# Refining a nanobody against a DUF3592 domain protein, one mutation at a time

The target is a DUF3592 domain-containing protein from Enterobacteriaceae.

Target sequence: MALISWIMLKLSWLIPLAGLSFAGYVAFLTHKSNKRDANIKENGVDVEATIMEVVPDKYQRVNNKIVSVVTVKYICSGQTITSKRGIRVYVTDKDKIQMGELLRIRVNPDRPADFYYLDHENC

Starting nanobody, numbered sequentially along the chain: QVQLQESGGGLVQPGGSLRLSCAASGTDFSLLNMGWYRQAPGKERELVASINDRGTTAYAESVEGRFTISRDNVKNTLYLQMNSLKPEDTAMYYCRDYDYDSWGQGTQVTVSS

Predicted complex (target, then binder):
């Protein structure tokens, strides 16, 4: 009787502990992403990038917004760089996110994979 | 302090492939932003590819479509898969950590018939 109650008490704590661990992990990832974007905003250089490819996320469509992965090409530090990042746009702005169109981005010249869309939501 | 060790360089014929590895130690690798650079004799060091801690990649146009940067956060290793190699790719290849500004010693890649 007492052993069974003690086991049930221990088991009742496992679910909350797993939930707290997952929540802590999610919070850590969010903080890291926010810190990176803040660093780019403060220390980056603004450039115009050419859209080379747009791949829509067929499983992510919420209200009036579409998520896509956009491949951009830009010049940084005398080199032509190709990179890609998720973008979230209103469906009404879909025509502005097409191959050959220009995007304003901010890049960290010291970390070439770090860039931020200036006029659109970043993913 | 981050320590970086490159490997996988060598001599290869044009059109061949090599895979470079960079083992990192001294910190949590999953948090590092990293890249590959190369320097040919008599030229300035140039970016080849970079990858951030979220897996976002950037490539120099000269290698786009031929080279692939990747990371394995379990093995604490950065990779550069080099396909369709050309004589122009001959250089010393360096692994770089952007967060501590650390560099490896380099691995030589030579593409010659």
């Amino acid at each position: 009787m007492a052993l069974i109650s003690w086991i049930m008490l221990k088991l009742s704590w496992l679910i909350p502990l797993a939930g707290l661990s997952f929540a802590g992990y999610v919070a850590f990832l969010t903080h890291k992403s926010n810190k990176r974007d803040a660093n780019i905003k403060e220390n980056g250089v603004d450039v115009e990038a050419t859209i080379m490819e747009v791949v829509p996320d067929k499983y992510q469509r919420v209200n009036n917004k579409i998520v896509s992965v956009v491949t951009v090409k830009y010049i940084c530090s005398g080199q032509t760089i190709t990179s890609k990042r998720g973008i979230r746009v209103y469906v009404t702005d879909k025509d502005k996110i097409q191959m050959g169109e220009l995007l304003r981005i901010r890049v960290n010249p010291d970390r070439p994979a770090d860039f931020y869309y200036l006029d659109h939501e970043n993913c | 302090q981050v320590q970086l060790q490159e490997s996988g360089g060598g001599l290869v014929q044009p059109g061949g492939s090599l895979r470079l590895s960079c083992a990192a130690s001294g910190t949590d690798f999953s948090l590092l932003n990293m890249g590959w650079y190369r320097q040919a004799p008599g030229k300035e060091r140039e970016l080849v590819a970079s990858i951030n801690d979220r897996g976002t990649t950037a490539y120099a146009e000269s290698v786009e479509g031929r080279f692939t940067i990747s990371r394995d956060n379990v093995k604490n290793t950065l990779y550069l898969q080099m396909n369709s190699l050309k004589p122009e790719d001959t250089a010393m290849y360096y692994c770089r950590d952007y967060d501590y500004d650390s560099w490896g010693q380099g691995t030589q890649v030579t593409v010659s018939s």

Every structure and every binding outcome below was computed, not measured, so read each as a prediction; whether any of these designs really binds is unknown.

## 1. N33H

The first variant changed N33, in the nanobody's CDR1, to histidine. In the starting design, which served as the first running best, N33 made only slight contact with target R111.

The effect of N33H on predicted binding, judged against the running best, was neutral, so N33 stayed. H33 was modelled against target R111 and D114. The larger ring found more to touch, but the contacts don't show why that brought no predicted gain.

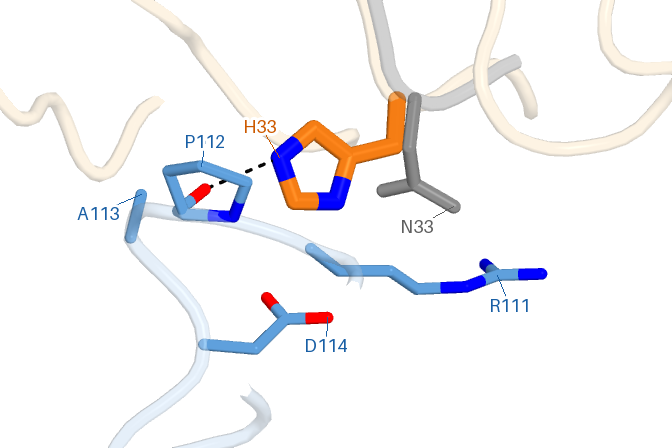
N33H, with the old side chain in gray, the new one in orange and target residues R111, P112, A113 and D114 in blue. Only one of the repeated predictions is pictured each time, with dashes for its possible hydrogen bonds; a bond that most other predictions lack is treated as absent in the text.

## 2. R96W

R96 sits in CDR3, where it lightly touched target D110. This variant replaced it with tryptophan.

R96W was evaluated for its effect on binding to the target, and the predicted call was strongly unfavorable. The running best was unchanged. The model could not place this variant reliably, so its contacts can't be read. A likely factor is the loss of arginine's positive charge near an acidic target residue.

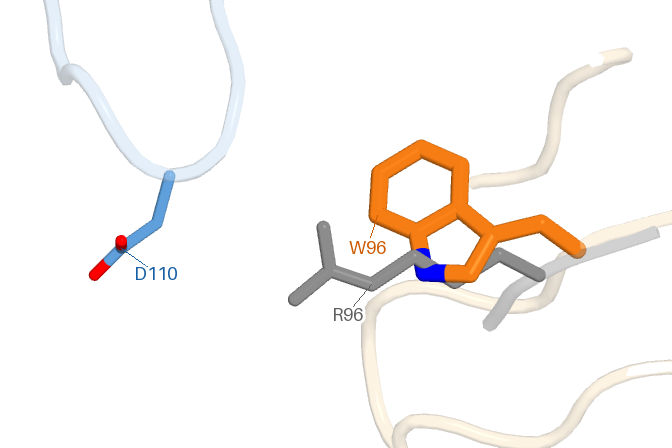
R96W beside target residue D110.

## 3. Y98R

Y98, also in CDR3, lay against target D110, R111 and P112. Here it became arginine.

With Y98R in this binder, binding to the target was predicted to go down sharply, and Y98 was kept. Again there was no trustworthy placement to interpret. The new positive charge would probably have been unwelcome near target R111, which carries the same charge.

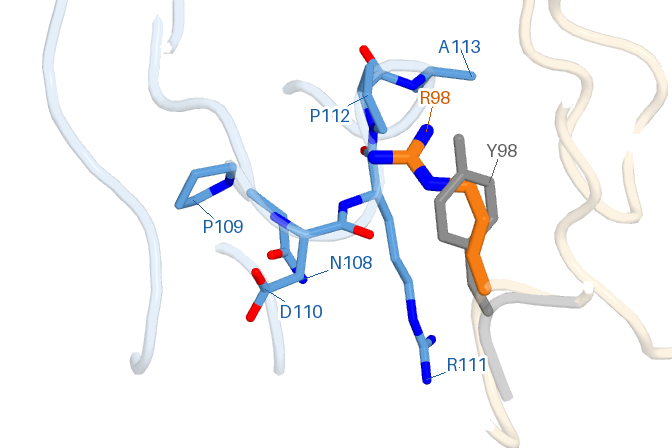
Y98R, laid onto the earlier design's pose, with target residues N108, P109, D110, R111, P112 and A113.

## 4. N52Q

N52, in CDR2, made an H-bond to target D114. The mutation to glutamine kept the same amide group on a side chain one carbon longer.

The effect of N52Q on binding, judged against the running best, was a predicted improvement, and Q52 was carried forward. Q52 itself made only light contact with target R36 and D114, without the old H-bond. Elsewhere, binder E46 settled against target Q79, T56 against K84, and E64 gained an H-bond to T82, while S50 and R54 lost H-bonds to the target. The gain may reflect this wider rearrangement more than any contact made by Q52.

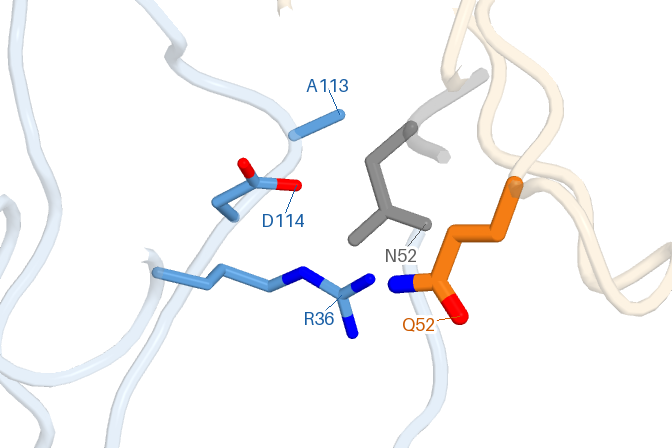
N52Q near target residues R36, A113 and D114.

## 5. Y59P

Y59, at the end of CDR2, paired with target T82 through a backbone-backbone H-bond. This variant put proline there.

Y59P was evaluated for its effect on binding to the target, and the predicted call was strongly unfavorable. Y59 stayed in the running best. The model gave no dependable placement. Proline's rigid ring restricts the backbone, which probably suits a strand-like pairing poorly.

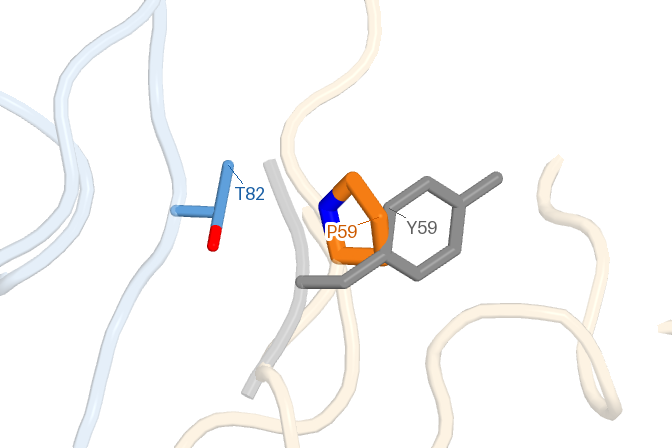
Y59P beside target residue T82.

## 6. Y98E

Position 98 came up again, this time as glutamate. In the running best, which now carried Q52, Y98 lay against target R111.

With Y98E in this binder, binding to the target was predicted to go up, and E98 joined Q52 in the running best. The backbone of E98 made an H-bond to target R111, although its acidic side chain also came near D114, a like charge. Binder L47 now touched target I81, and D99 formed a salt bridge with K32. A negative charge probably suits this basic neighborhood better than a neutral ring, and far better than the positive charge of Y98R.

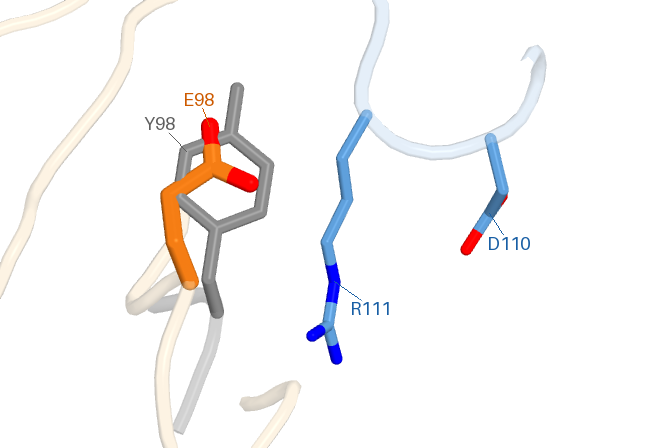
Y98E with target residues D110 and R111.

## 7. T57D

T57, in CDR2, made slight contact with target K84. The variant replaced it with aspartate.

The effect of T57D on binding, judged against the running best, was predicted to be neutral, so T57 remained. D57 lightly touched target T82, S83 and K84. Farther away, binder R54 gained a salt bridge with target D37 but came close to R85, while L31 lost its contacts with F28 and K32, and D53 lost its salt bridge with K32. These gains and losses may roughly have cancelled.

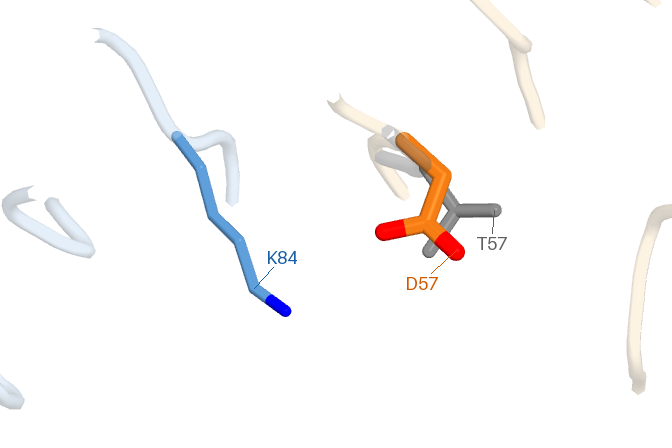
T57D near target residue K84.

## 8. R96E

In the running best, R96 now held target D110 by a salt bridge and an H-bond to its backbone, despite sitting near the like-charged R111. This variant reversed its charge with glutamate.

R96E was evaluated for its effect on binding to the target, and the predicted call was unfavorable. R96 was kept. E96 formed a salt bridge with target R111 instead, and binder N33, D53 and E98 all made new polar contacts with R36. Even so, the prediction fell, probably because glutamate cannot replace arginine's attraction to D110.

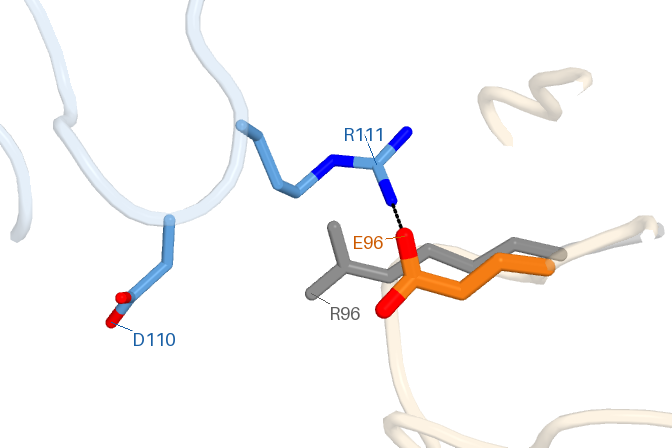
R96E with target residues D110 and R111.

## 9. L31Y

L31, in CDR1, rested against target F28, and its backbone made an H-bond to K32. Tyrosine was tried in its place.

With L31Y in this binder, predicted binding to the target stayed put, and so did the running best. Y31 kept both contacts and also reached target Y25. The extra aromatic contact apparently added little to what leucine already supplied.

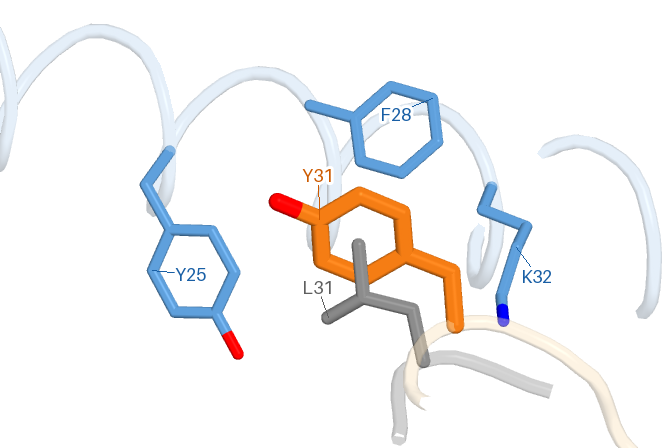
L31Y among target residues Y25, F28 and K32.

## 10. L31F

The same position was then changed to phenylalanine, which has tyrosine's ring without the hydroxyl. The residue being replaced was still L31, with its contacts to target F28 and K32.

The effect of L31F on binding, judged against the running best, was predicted to be neutral, and L31 stayed. F31 touched target Y25 and F28 and kept the backbone H-bond to K32. The hydroxyl therefore seems to matter little here.

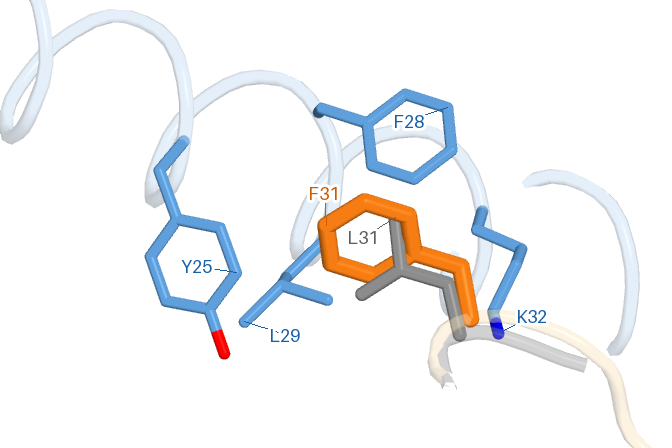
L31F among target residues Y25, F28, L29 and K32.

## 11. L31M

Methionine, flexible and nonpolar, was the next replacement for L31, which still lay on target F28 with its backbone bonded to K32.

L31M was evaluated for its effect on binding to the target, and the predicted call was neutral. The running best did not change. M31 made the same set of contacts as the two aromatic residues: Y25, F28 and the backbone H-bond to K32. The site probably accepts various sizeable, largely hydrophobic side chains.

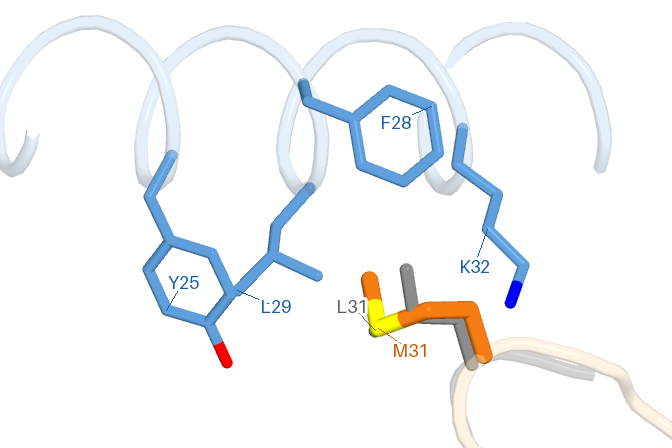
L31M among target residues Y25, F28, L29 and K32.

## 12. Y100S

Y100, in CDR3, had no lasting contact with the target. This variant cut it down to serine.

With Y100S in this binder, predicted binding to the target stayed put, and Y100 was retained. S100 had no lasting contact either. Nearby, binder D99 moved its salt bridge from target K32 to R111, and E98 no longer sat close to D114. Since neither side chain engaged the target, a neutral result is unsurprising.

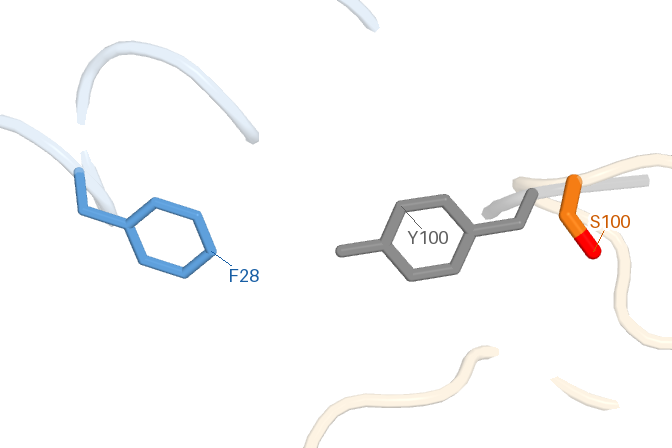
Y100S, with target residue F28.

## 13. T57L

Position 57 was revisited with leucine. T57 still made only slight contact with target K84.

The effect of T57L on binding, judged against the running best, was a predicted reduction, so T57 stayed. L57 lightly touched target T82, S83 and K84, and the changes elsewhere matched those seen with T57D. The contacts therefore don't separate the two variants. One possibility is that a greasy side chain suits this polar stretch less well than threonine or aspartate.

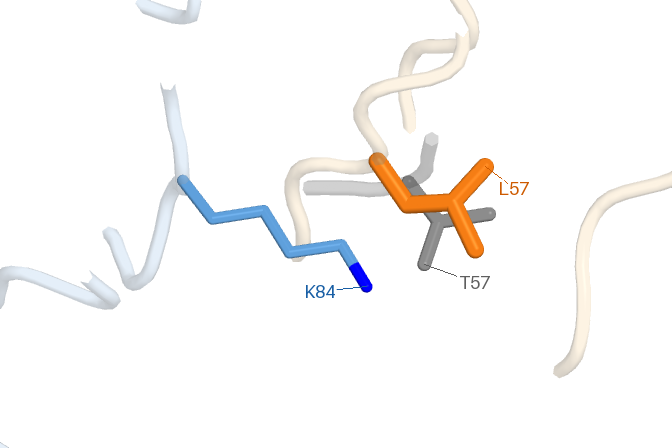
T57L near target residue K84.

## 14. Y59P

Proline at position 59 was tested again, now in the running best with Q52 and E98. Y59 still shared its backbone-backbone H-bond with target T82.

Y59P was evaluated for its effect on binding to the target, and the predicted call was unfavorable, though less severely than before. Y59 was kept. This time P59 retained the backbone pairing, while binder E61 gained an H-bond to target T80 and E64 lost one to T82. The contacts only partly explain the drop; proline's stiffness remains a plausible cause.

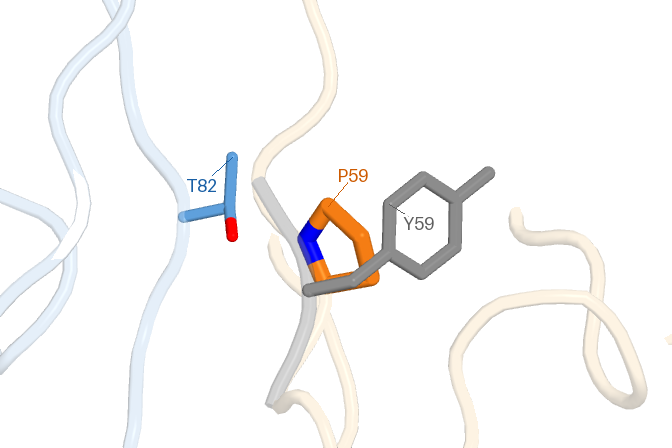
Y59P beside target residue T82, in the later background.

## 15. R96Y

R96 still held target D110 by a salt bridge and an H-bond to its backbone. Tyrosine, aromatic and neutral, replaced it.

With R96Y in this binder, binding to the target was predicted to go down, and R96 stayed. Y96 made an H-bond to target R111, and binder D101 no longer sat near the like-charged D110. The likely cost was the lost salt bridge, which a neutral side chain cannot form.

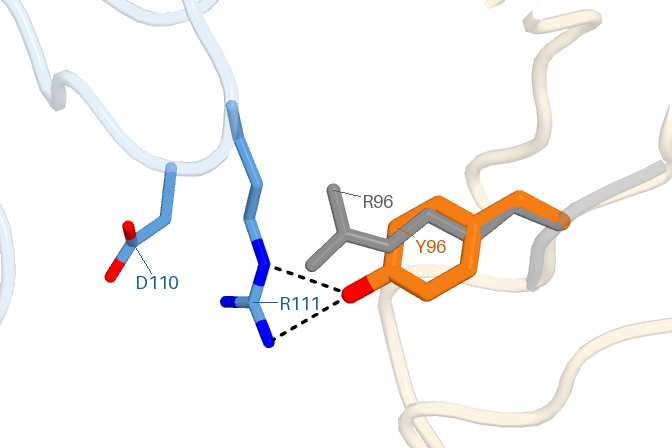
R96Y with target residues D110 and R111.

## 16. N33Y

N33, now only lightly touching target K32, was changed to tyrosine.

The effect of N33Y on binding, judged against the running best, was a predicted improvement, and Y33 was carried forward with Q52 and E98. Y33 lay against target R36 and D114. The backbone of L31 gained an H-bond to R36, E98 was no longer close to D114, and D53 lost its salt bridge with K32. The broad aromatic ring probably offers more contact surface than asparagine.

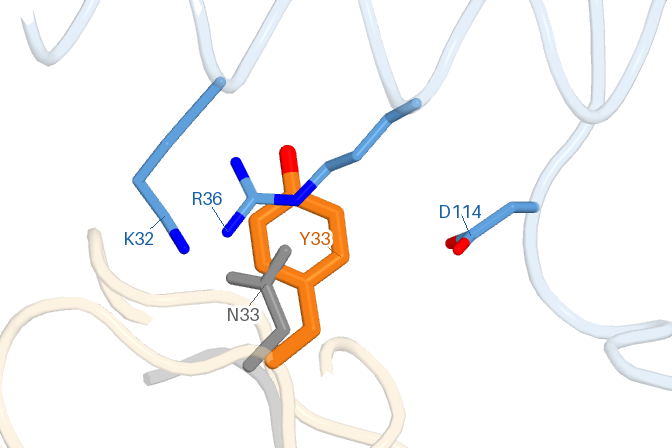
N33Y with target residues K32, R36 and D114.

## 17. Q52S

Q52 made slight contact with target D114. This variant shortened it to serine.

Q52S was evaluated for its effect on binding to the target, and the predicted call was unfavorable, so Q52 stayed. S52 had no lasting target contact, although binder D53 gained a salt bridge with R36. Serine is probably too short to reach what glutamine could.

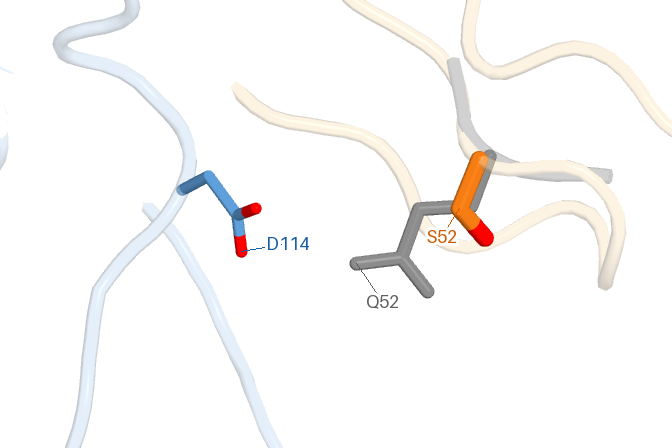
Q52S near target residue D114.

## The overall best design

The overall best was the variant carrying N33Y, N52Q and Y98E, with predicted binding far better than the starting design's.

Final sequence: QVQLQESGGGLVQPGGSLRLSCAASGTDFSLLYMGWYRQAPGKERELVASIQDRGTTAYAESVEGRFTISRDNVKNTLYLQMNSLKPEDTAMYYCRDEDYDSWGQGTQVTVSS

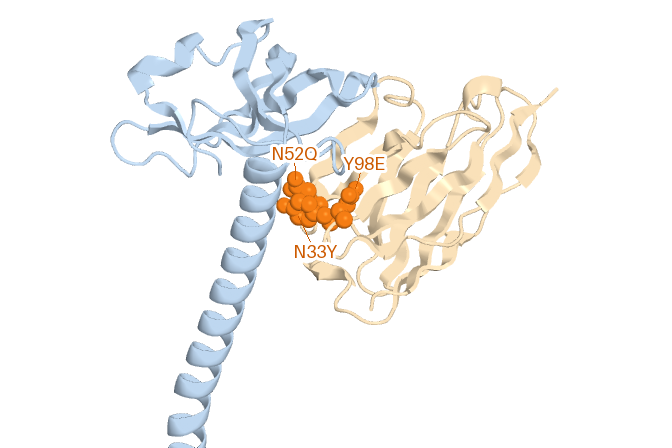
The whole final complex, with the target in pale blue, the binder in pale orange and the side chains that differ from the start as orange spheres.

## What this target wants from a binder

The predictions favor a binder that answers the target's charges. Around target K32, R36 and R111, they favor acidic residues in CDR3: E98 outranked tyrosine, while arginine there fared far worse. D99, never varied, forms salt bridges with K32 and R36 in the final model. Beside target D110 the preference reverses: R96 is best kept, since tryptophan, glutamate and tyrosine all lowered the prediction.

In CDR1, position 33 favors a tyrosine that can lie against target R36 and D114; histidine gave no gain, though it was tried in an earlier background. Position 31 wants a hydrophobic contact with target F28, and leucine, methionine, phenylalanine and tyrosine appear interchangeable.

In CDR2, position 52 favors glutamine over asparagine or serine, although its direct contacts are slight and the reason is uncertain. Position 57 tolerates threonine or aspartate but not leucine. Proline at 59 is best avoided, because the backbone there pairs with target T82.

Framework residues also contribute: E61 bridges target K73 and pairs with T80, E64 bonds to T82, and L47 covers I81, P112 and A113. None was varied, so their importance is inferred from contacts alone. Position 100 appears free to change, at least to serine.